Tuning a minibinder against a HEPN domain protein from Thermococci

A tryptophan, the only one in the target sequence, marks the binding site on this HEPN domain-containing protein from Thermococci. It lies on a mostly helical face that mixes hydrophobic side chains with acidic ones, and the binder is an 82-residue miniprotein.

Target, possibly one domain of the full protein: MVNLDELKVNAQEYLEDADYLYNKGHYNSALNLYFKALVAICDYIILRDTGKLPRNHTERFRILEEKYPDIYDIVDFHFNNYRKAYLMRATKEWVEVLKNDVHNLYSQL

Starting binder: DDDDDDDAFSSFFSREEQRERVRQQIRYFRLALRAAREHGGSPEYRAVLRRFVLYLIRIARRAGSRRLVRIARRLLREFDRQ

Backbone model:
Amino acid sequence: MVNLDELKVNAQEYLEDADYLYNKGHYNSALNLYFKALVAICDYIILRDTGKLPRNHTERFRILEEKYPDIYDIVDFHFNNYRKAYLMRATKEWVEVLKNDVHNLYSQL
Amino acid sequence: DDDDDDDAFSSFFSREEQRERVRQQIRYFRLALRAAREHGGSPEYRAVLRRFVLYLIRIARRAGSRRLVRIARRLLREFDRQ
């Protein structure tokens, strides 16, 4: 079995590092690491529940849309906003939306 | 039946968990909106906030709560009046 434990450790480390950067006011960096945590959490859930790890972004979104529509809504919204952080600086309030969704998902692991 | 895996397909969170998540996100949206009003927000940031309230409506609908949908729609109307 491809490694569930490593995915969870990755998600935990990204989440902890994101929280640290958020608390320092480094909101762009925090946003990036929260999004990485979100992806790792999604891959953990998919691997745990289907026995398969998504091979790419397209496969991940297709599985989420079909099997976990509430998670898909979360990832779709945040991915679109995450890409816009490339064009403008994230604010505390913007990052808190993603932070809340990621912590809620992680708590269910 | 019509579904490939009836027991697993509908959602990751229970309806009660979905509703609590919506309530939390509404709280964060109100804080973000207040901050944008008090300190000024760029047009780009305001576009992010508008997509956020549309997201609130979508997740409230998924949570099956007419009350939360009504609240989120009111927030959209208030946002658009600015």

All the structures and binding effects described here come from computation, and none has been measured.

In the starting model, binder loop residues F12 and F13 rest against target L105 and Q108 and make backbone hydrogen bonds to target D70. Binder helix 2 runs along the target from E93 to N104. Binder helix 3 covers target F77, M88, W94 and V97, and its arginines pair with target D73 and D76. Mutations always refer to the binder, and each variant is built on the running best, initially the starting design.

Variant 1. It is through R21->K that the binder is modified, and its predicted affinity falls. In helix 2, R21 lies against target I74 and N104 and forms a salt bridge with D101. Lysine keeps the charge, yet the variant cannot be placed reliably on the target, which suggests that positive charge alone is not enough here. R21 stays.

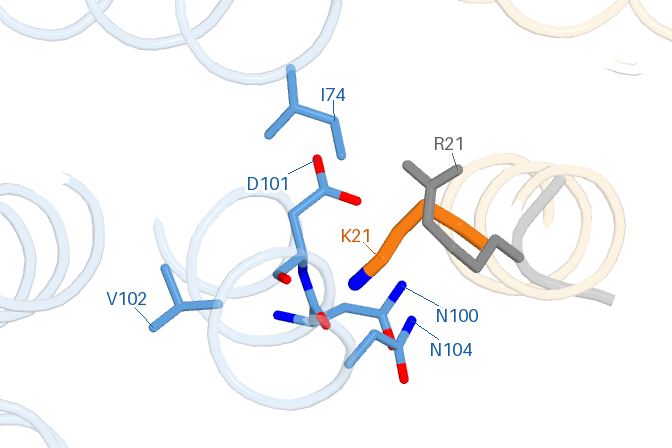
R21->K overlaid on the earlier pose, with the old side chain gray, the new one orange and target residues, including I74, D101 and N104, blue. These views use one predicted model apiece and draw its polar contacts as dashes; a bond that most other predictions lack is treated as absent in the text.

Variant 2. The binder is changed by Q18->R + A35->H + R62->W, and what follows for predicted binding is impairment. In helix 2, Q18 grazes target D70 and A35 sits against E93, while R62 in helix 3 has a salt bridge to target D73. Tryptophan cannot replace that charge pairing, but with three mutations and no dependable pose the cause remains open. None is kept.

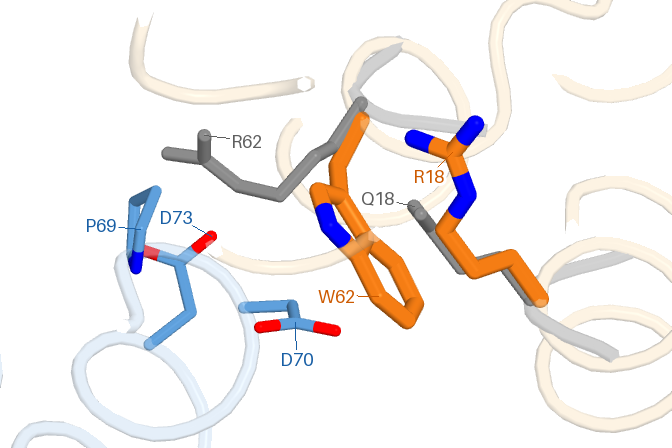
R62->W and Q18->R overlaid on the earlier pose, beside target P69, D70 and D73.

Variant 3. Modelling of S10->G + V48->M against the target places it above the running best. In helix 3, M48 meets target M88 and W94 just as valine does, though its longer, flexible side chain may fit them better. G10 in the loop only skims target K67, P69 and D70, and binder Q24 gains packing and a hydrogen bond with target N100. Both mutations are carried forward, with the credit undivided.

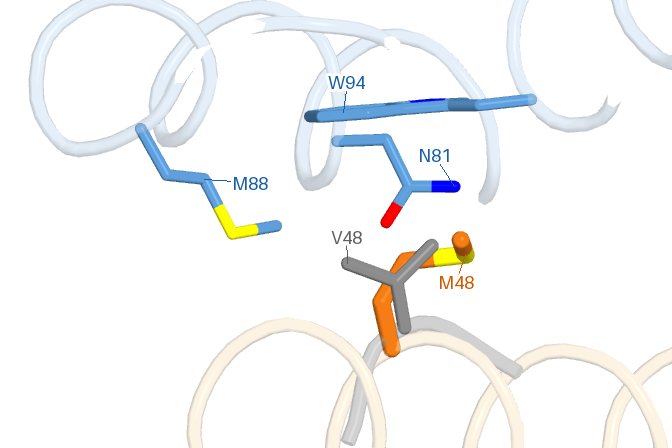
V48->M with target N81, M88 and W94.

Variant 4. The S11->N + F52->L variant is expected to bind more weakly than the running best. N11 in the loop sits closer against target D70 than serine does. In helix 3, the smaller L52 keeps target F77 but loses V97, and binder Q24 loses its hydrogen bond to target N100. Those losses may outweigh the loop contact in this setting, and the pair is dropped.

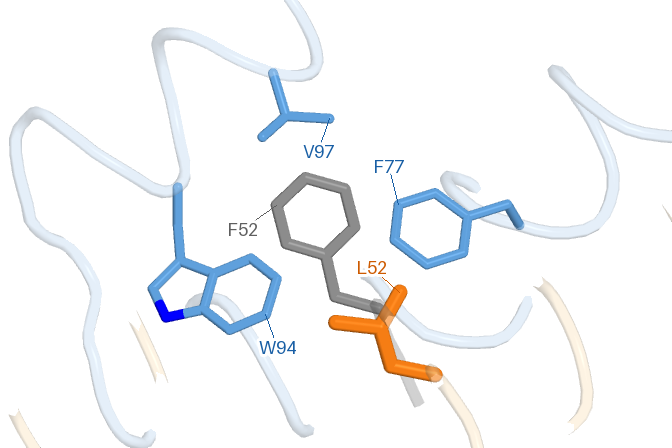
F52->L with target F77, W94 and V97.

Variant 5. With R21->L + Q25->N + R62->T, the binder's predicted affinity falls sharply. The substitutions remove the charges that pair R21 with target D101 and R62 with target D73, and they shorten Q25, a helix 2 residue hydrogen-bonded to D101. No trustworthy pose emerges to show which change matters, and the set is discarded.

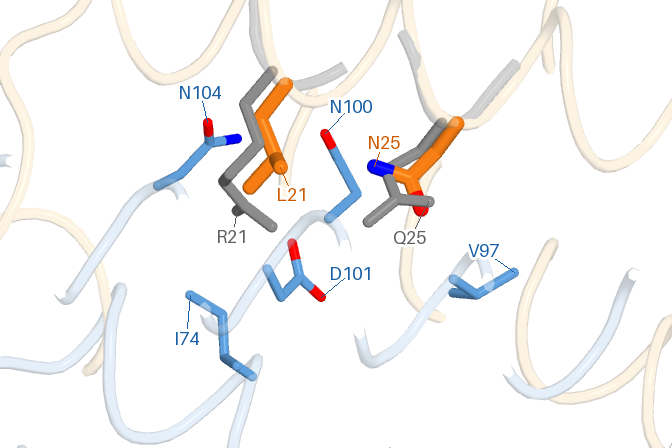
R21->L and Q25->N overlaid on the earlier pose, near target I74, V97, D101 and N104.

Variant 6. The binder takes on F12->H + Q24->K + F52->W, and the computed result is impaired binding. F12 nestles among target I45, Y68, I71, L105 and Q108, a largely nonpolar pocket that probably suits histidine less well. Q24 hydrogen-bonds to target N100, and F52 covers target F77 and V97. The variant's placement is too uncertain to say what becomes of these contacts, and it is set aside.

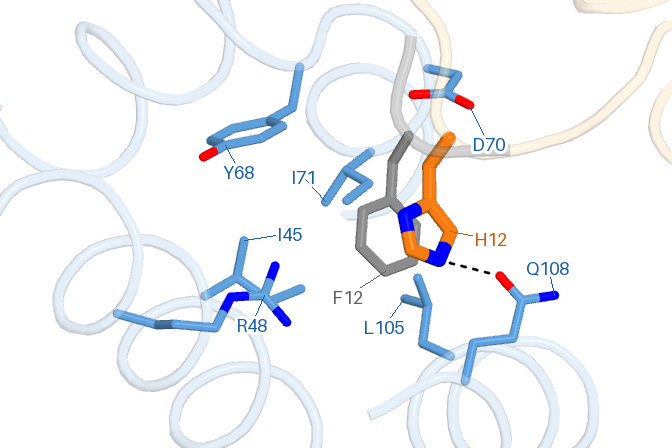
F12->H among target I45, Y68, I71, L105 and Q108.

Variant 7. Prediction puts R62->T below the running best. Arginine lies along target P69, D70 and D73 and forms a salt bridge with D73. Threonine still touches D70 but offers D73 only a hydrogen bond, and binder Q24 loses its packing against target N100. Since this mutation comes alone, it is good evidence that the acidic patch prefers a long, positive side chain. R62 stays.

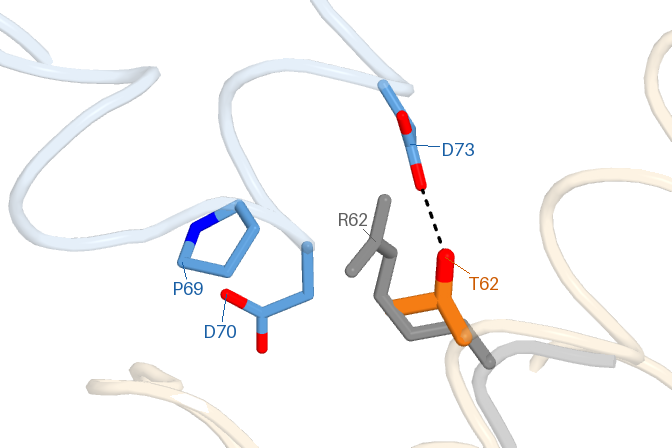
R62->T with target P69, D70 and D73.

Variant 8. The F12->Q + Q25->E + Y28->F variant is expected to show much weaker binding than the running best. It has no reliable pose, so only chemistry can suggest why. Glutamine takes the aromatic ring out of the target pocket at I45 and I71, and glutamate puts a negative charge where Q25 meets target D101. Y28, which lies on target E96 and N100 from helix 2, loses its hydroxyl. All three are dropped.

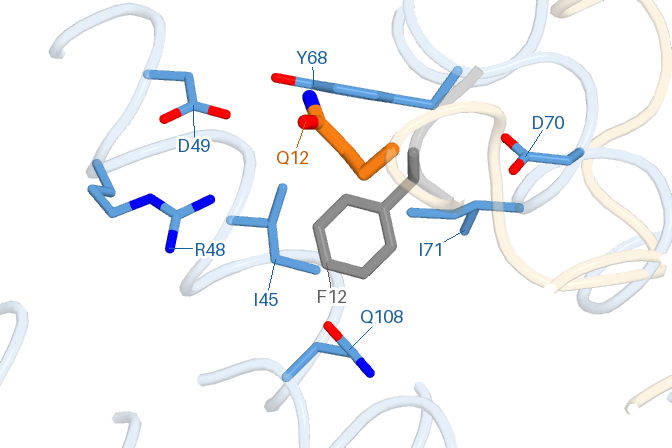
F12->Q overlaid on the earlier pose, among target I45, Y68, I71 and Q108.

Variant 9. It is through Q24->H that the binder is modified, and its modelled affinity drops. Glutamine reaches from helix 2 to pack against target N100 and hydrogen-bond with it, whereas histidine hardly makes contact. The rigid ring probably cannot put its polar atoms where the flexible amide does. Q24 stays.

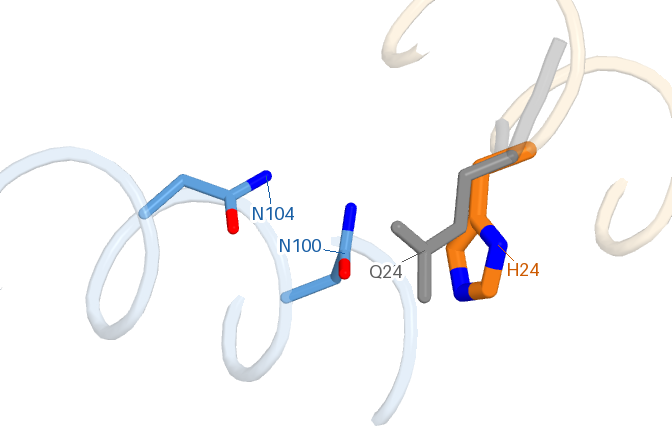
Q24->H with target N100 and N104.

Variant 10. The binder is changed by D7->N + F13->L + Q25->N, and what follows is a large predicted loss of binding. D7 in helix 1 has no lasting contact with the target, while F13 holds the loop against target D70 and L105, and Q25 hydrogen-bonds to target D101. Losing the F13 ring is a plausible cause, but the mutations come together and the pose is unresolved. The set is rejected.

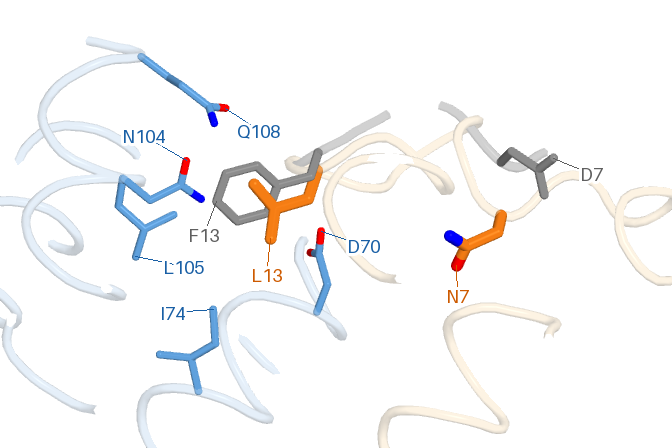
F13->L and D7->N with target D70, I74, L105 and Q108.

Variant 11. Modelling of F9->K + S11->N + A32->F places it above the running best. In helix 2, alanine touches only target E93, while F32 also reaches W94 and V97. N11 packs against target D70 and hydrogen-bonds to its backbone, and position 9 in helix 1 has no stable contact before or after. Binder Y28 and Y45 gain contacts, while Q24 and Q25 lose their hydrogen bonds to target N100 and D101. Better hydrophobic coverage and a firmer loop may both contribute, and all three mutations are kept.

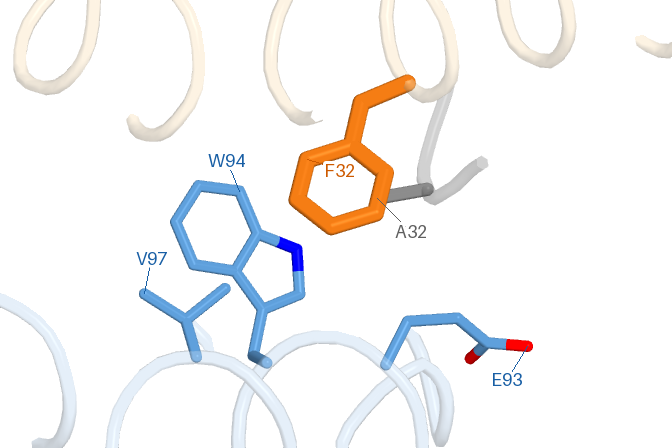
A32->F with target E93, W94 and V97.

Variant 12. The N11->P + F52->H + Y55->F variant is predicted to bind far more weakly than the running best. Proline gives up the hydrogen bond to the target D70 backbone and scarcely reaches that residue. The more polar H52 keeps target F77 but loses W94. In helix 3, F55 meets target D73 and F77 as tyrosine does, so the visible losses lie at 11 and 52, although the missing hydroxyl could also matter. Nothing is kept.

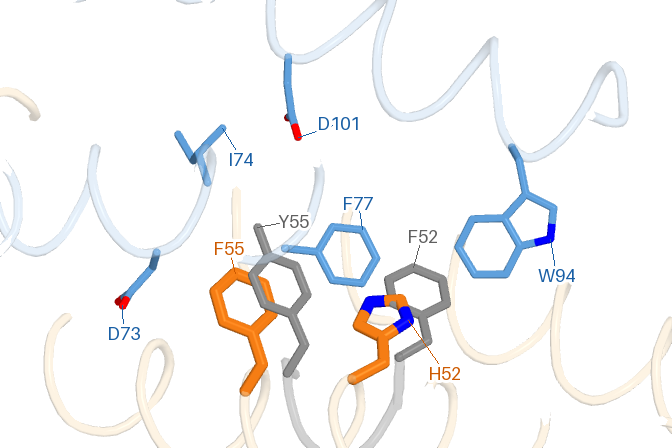
Y55->F and F52->H with target D73, F77, W94 and D101.

Variant 13. With F12->I + R58->Y, the binder's computed affinity falls steeply. Isoleucine is hydrophobic, but its branched shape may fill the target pocket at I45, Y68 and I71 less well than a flat ring. Tyrosine cannot form the salt bridges that R58 makes from helix 3 to target D73 and D76. Either could explain the lack of a convincing pose, and both are dropped.

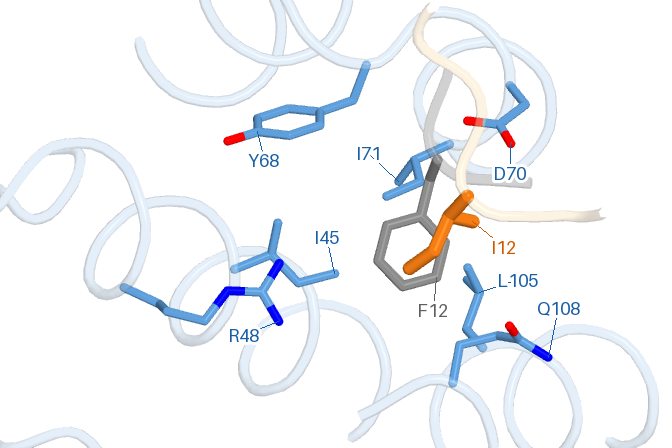
F12->I among target I45, Y68, I71 and L105.

Variant 14. The binder is changed by Q25->N, and what follows for predicted binding is enhancement. By now Q25 only brushes target V97 and D101, and the shorter N25 brushes just V97. Further along helix 2, binder L31 gains packing against target E93. The helix may settle a little differently, but the contacts do not really explain the gain. N25 is carried forward.

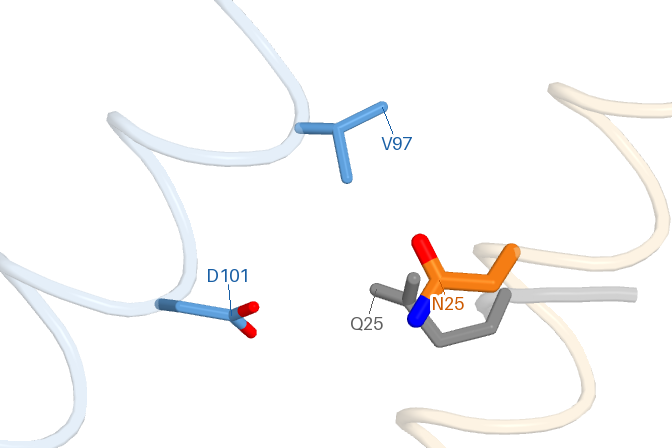
Q25->N with target V97 and D101.

Variant 15. Prediction places F13->L + L31->Y + Y55->W far below the running best. L13 preserves the contacts with target D70, L105 and Q108, and Y31 still lies on target E93. W55 keeps target F77, adds V97 and trades packing on D73 for a hydrogen bond to its backbone. These contacts do not account for so large a loss, a reminder that touching the same residues need not mean fitting equally well. The set is discarded.

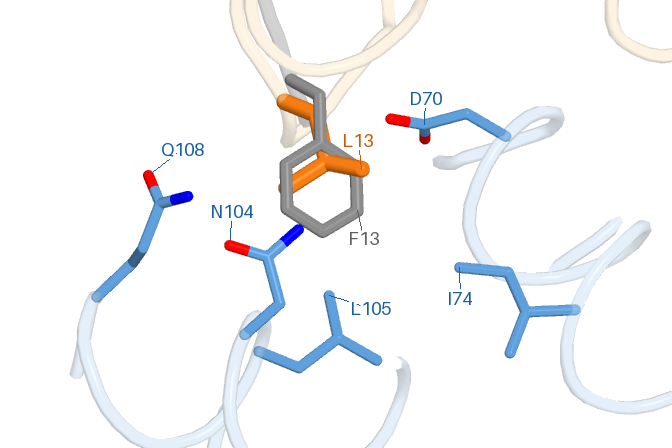
F13->L with target D70, N104, L105 and Q108.

Variant 16. The E17->Q + Q18->R + L31->R variant is expected to show stronger binding than the running best. All three mutations lie in helix 2 and make it more positive, which plausibly suits this acidic face. R31 exchanges packing on target E93 for a salt bridge with E96, R18 settles against target D70, and position 17 still only grazes target Q108. Binder Y28 loses hydrogen bonds to target E96 and N100 but gains packing on N100. The three go forward together.

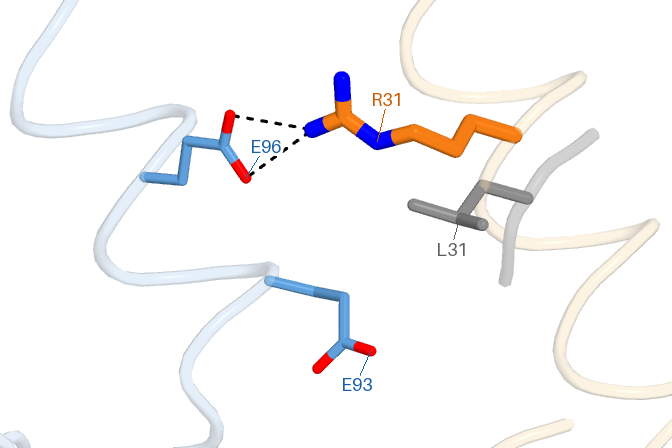
L31->R with target E93 and E96.

Variant 17. It is through R21->L + F32->N + F52->L that the binder is modified, and its predicted affinity rises. L21 gives up the salt bridge to target D101 and lies against I74 and N104. N32 loses target V97 but hydrogen-bonds to the backbone of E93 and W94, while L52 holds target F77 and V97 without W94. Binder Q24 regains target N100, and binder R51 is no longer close to the like charge of target K84. All three are kept. R21->L and F52->L each appear in an earlier losing set, so their value may depend on the surrounding sequence.

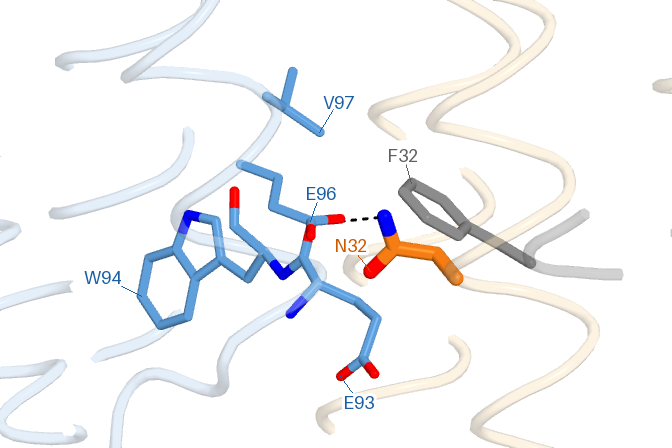
F32->N with target E93, W94, E96 and V97.

Variant 18. The binder takes on K9->W + R31->H + L52->E, and the computed result is severely impaired binding. W9 finds new packing on target D49, T50, K67 and Y68, but H31 loses the salt bridge to target E96. E52 hardly reaches target F77 and V97, probably because a carboxylate is costly to bury there. Binder N32 also loses its hydrogen bonds to the target backbone, and binder R51 again nears the charge of target K84. None is kept.

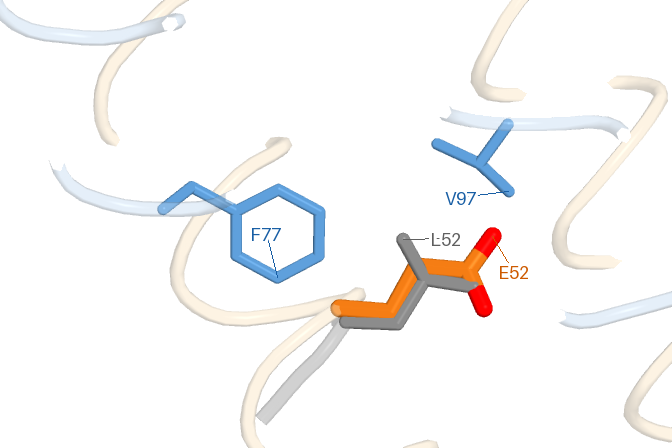
L52->E with target F77 and V97.

The overall best is variant 17, which has a confidently modelled interface and is predicted to bind far better than the start. Relative to that start, it carries F9->K + S10->G + S11->N + E17->Q + Q18->R + R21->L + Q25->N + L31->R + A32->N + V48->M + F52->L.

Final binder: DDDDDDDAKGNFFSREQRRELVRQNIRYFRRNLRAAREHGGSPEYRAMLRRLVLYLIRIARRAGSRRLVRIARRLLREFDRQ

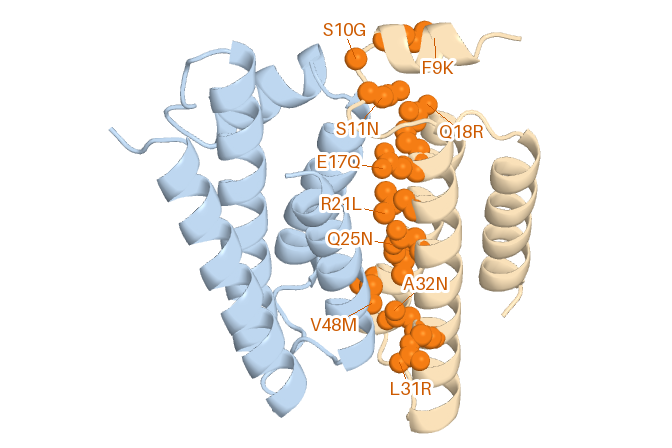
The final complex, with the target pale blue, the binder pale orange and the side chains that differ from the start shown as orange spheres.

For this target, the predictions favor a binder loop with phenylalanines at 12 and 13 against the pocket around target I71 and L105, with N11 hydrogen-bonding to the target D70 backbone. Every variant that replaces either ring fares worse, though always with other mutations present. In binder helix 3, they favor hydrophobic side chains at 48 and 52 over target W94, F77 and V97, tyrosine at 55, and arginines at 58 and 62 facing target D73 and D76.

In binder helix 2, single mutations support glutamine over histidine at 24 and asparagine over glutamine at 25. Grouped mutations support leucine at 21, asparagine at 32, and arginines at 18 and 31 beside target D70 and E96. The predictions argue against polar or charged side chains at binder positions 12 and 52, and against removing the helix 3 arginines that meet the target's aspartates.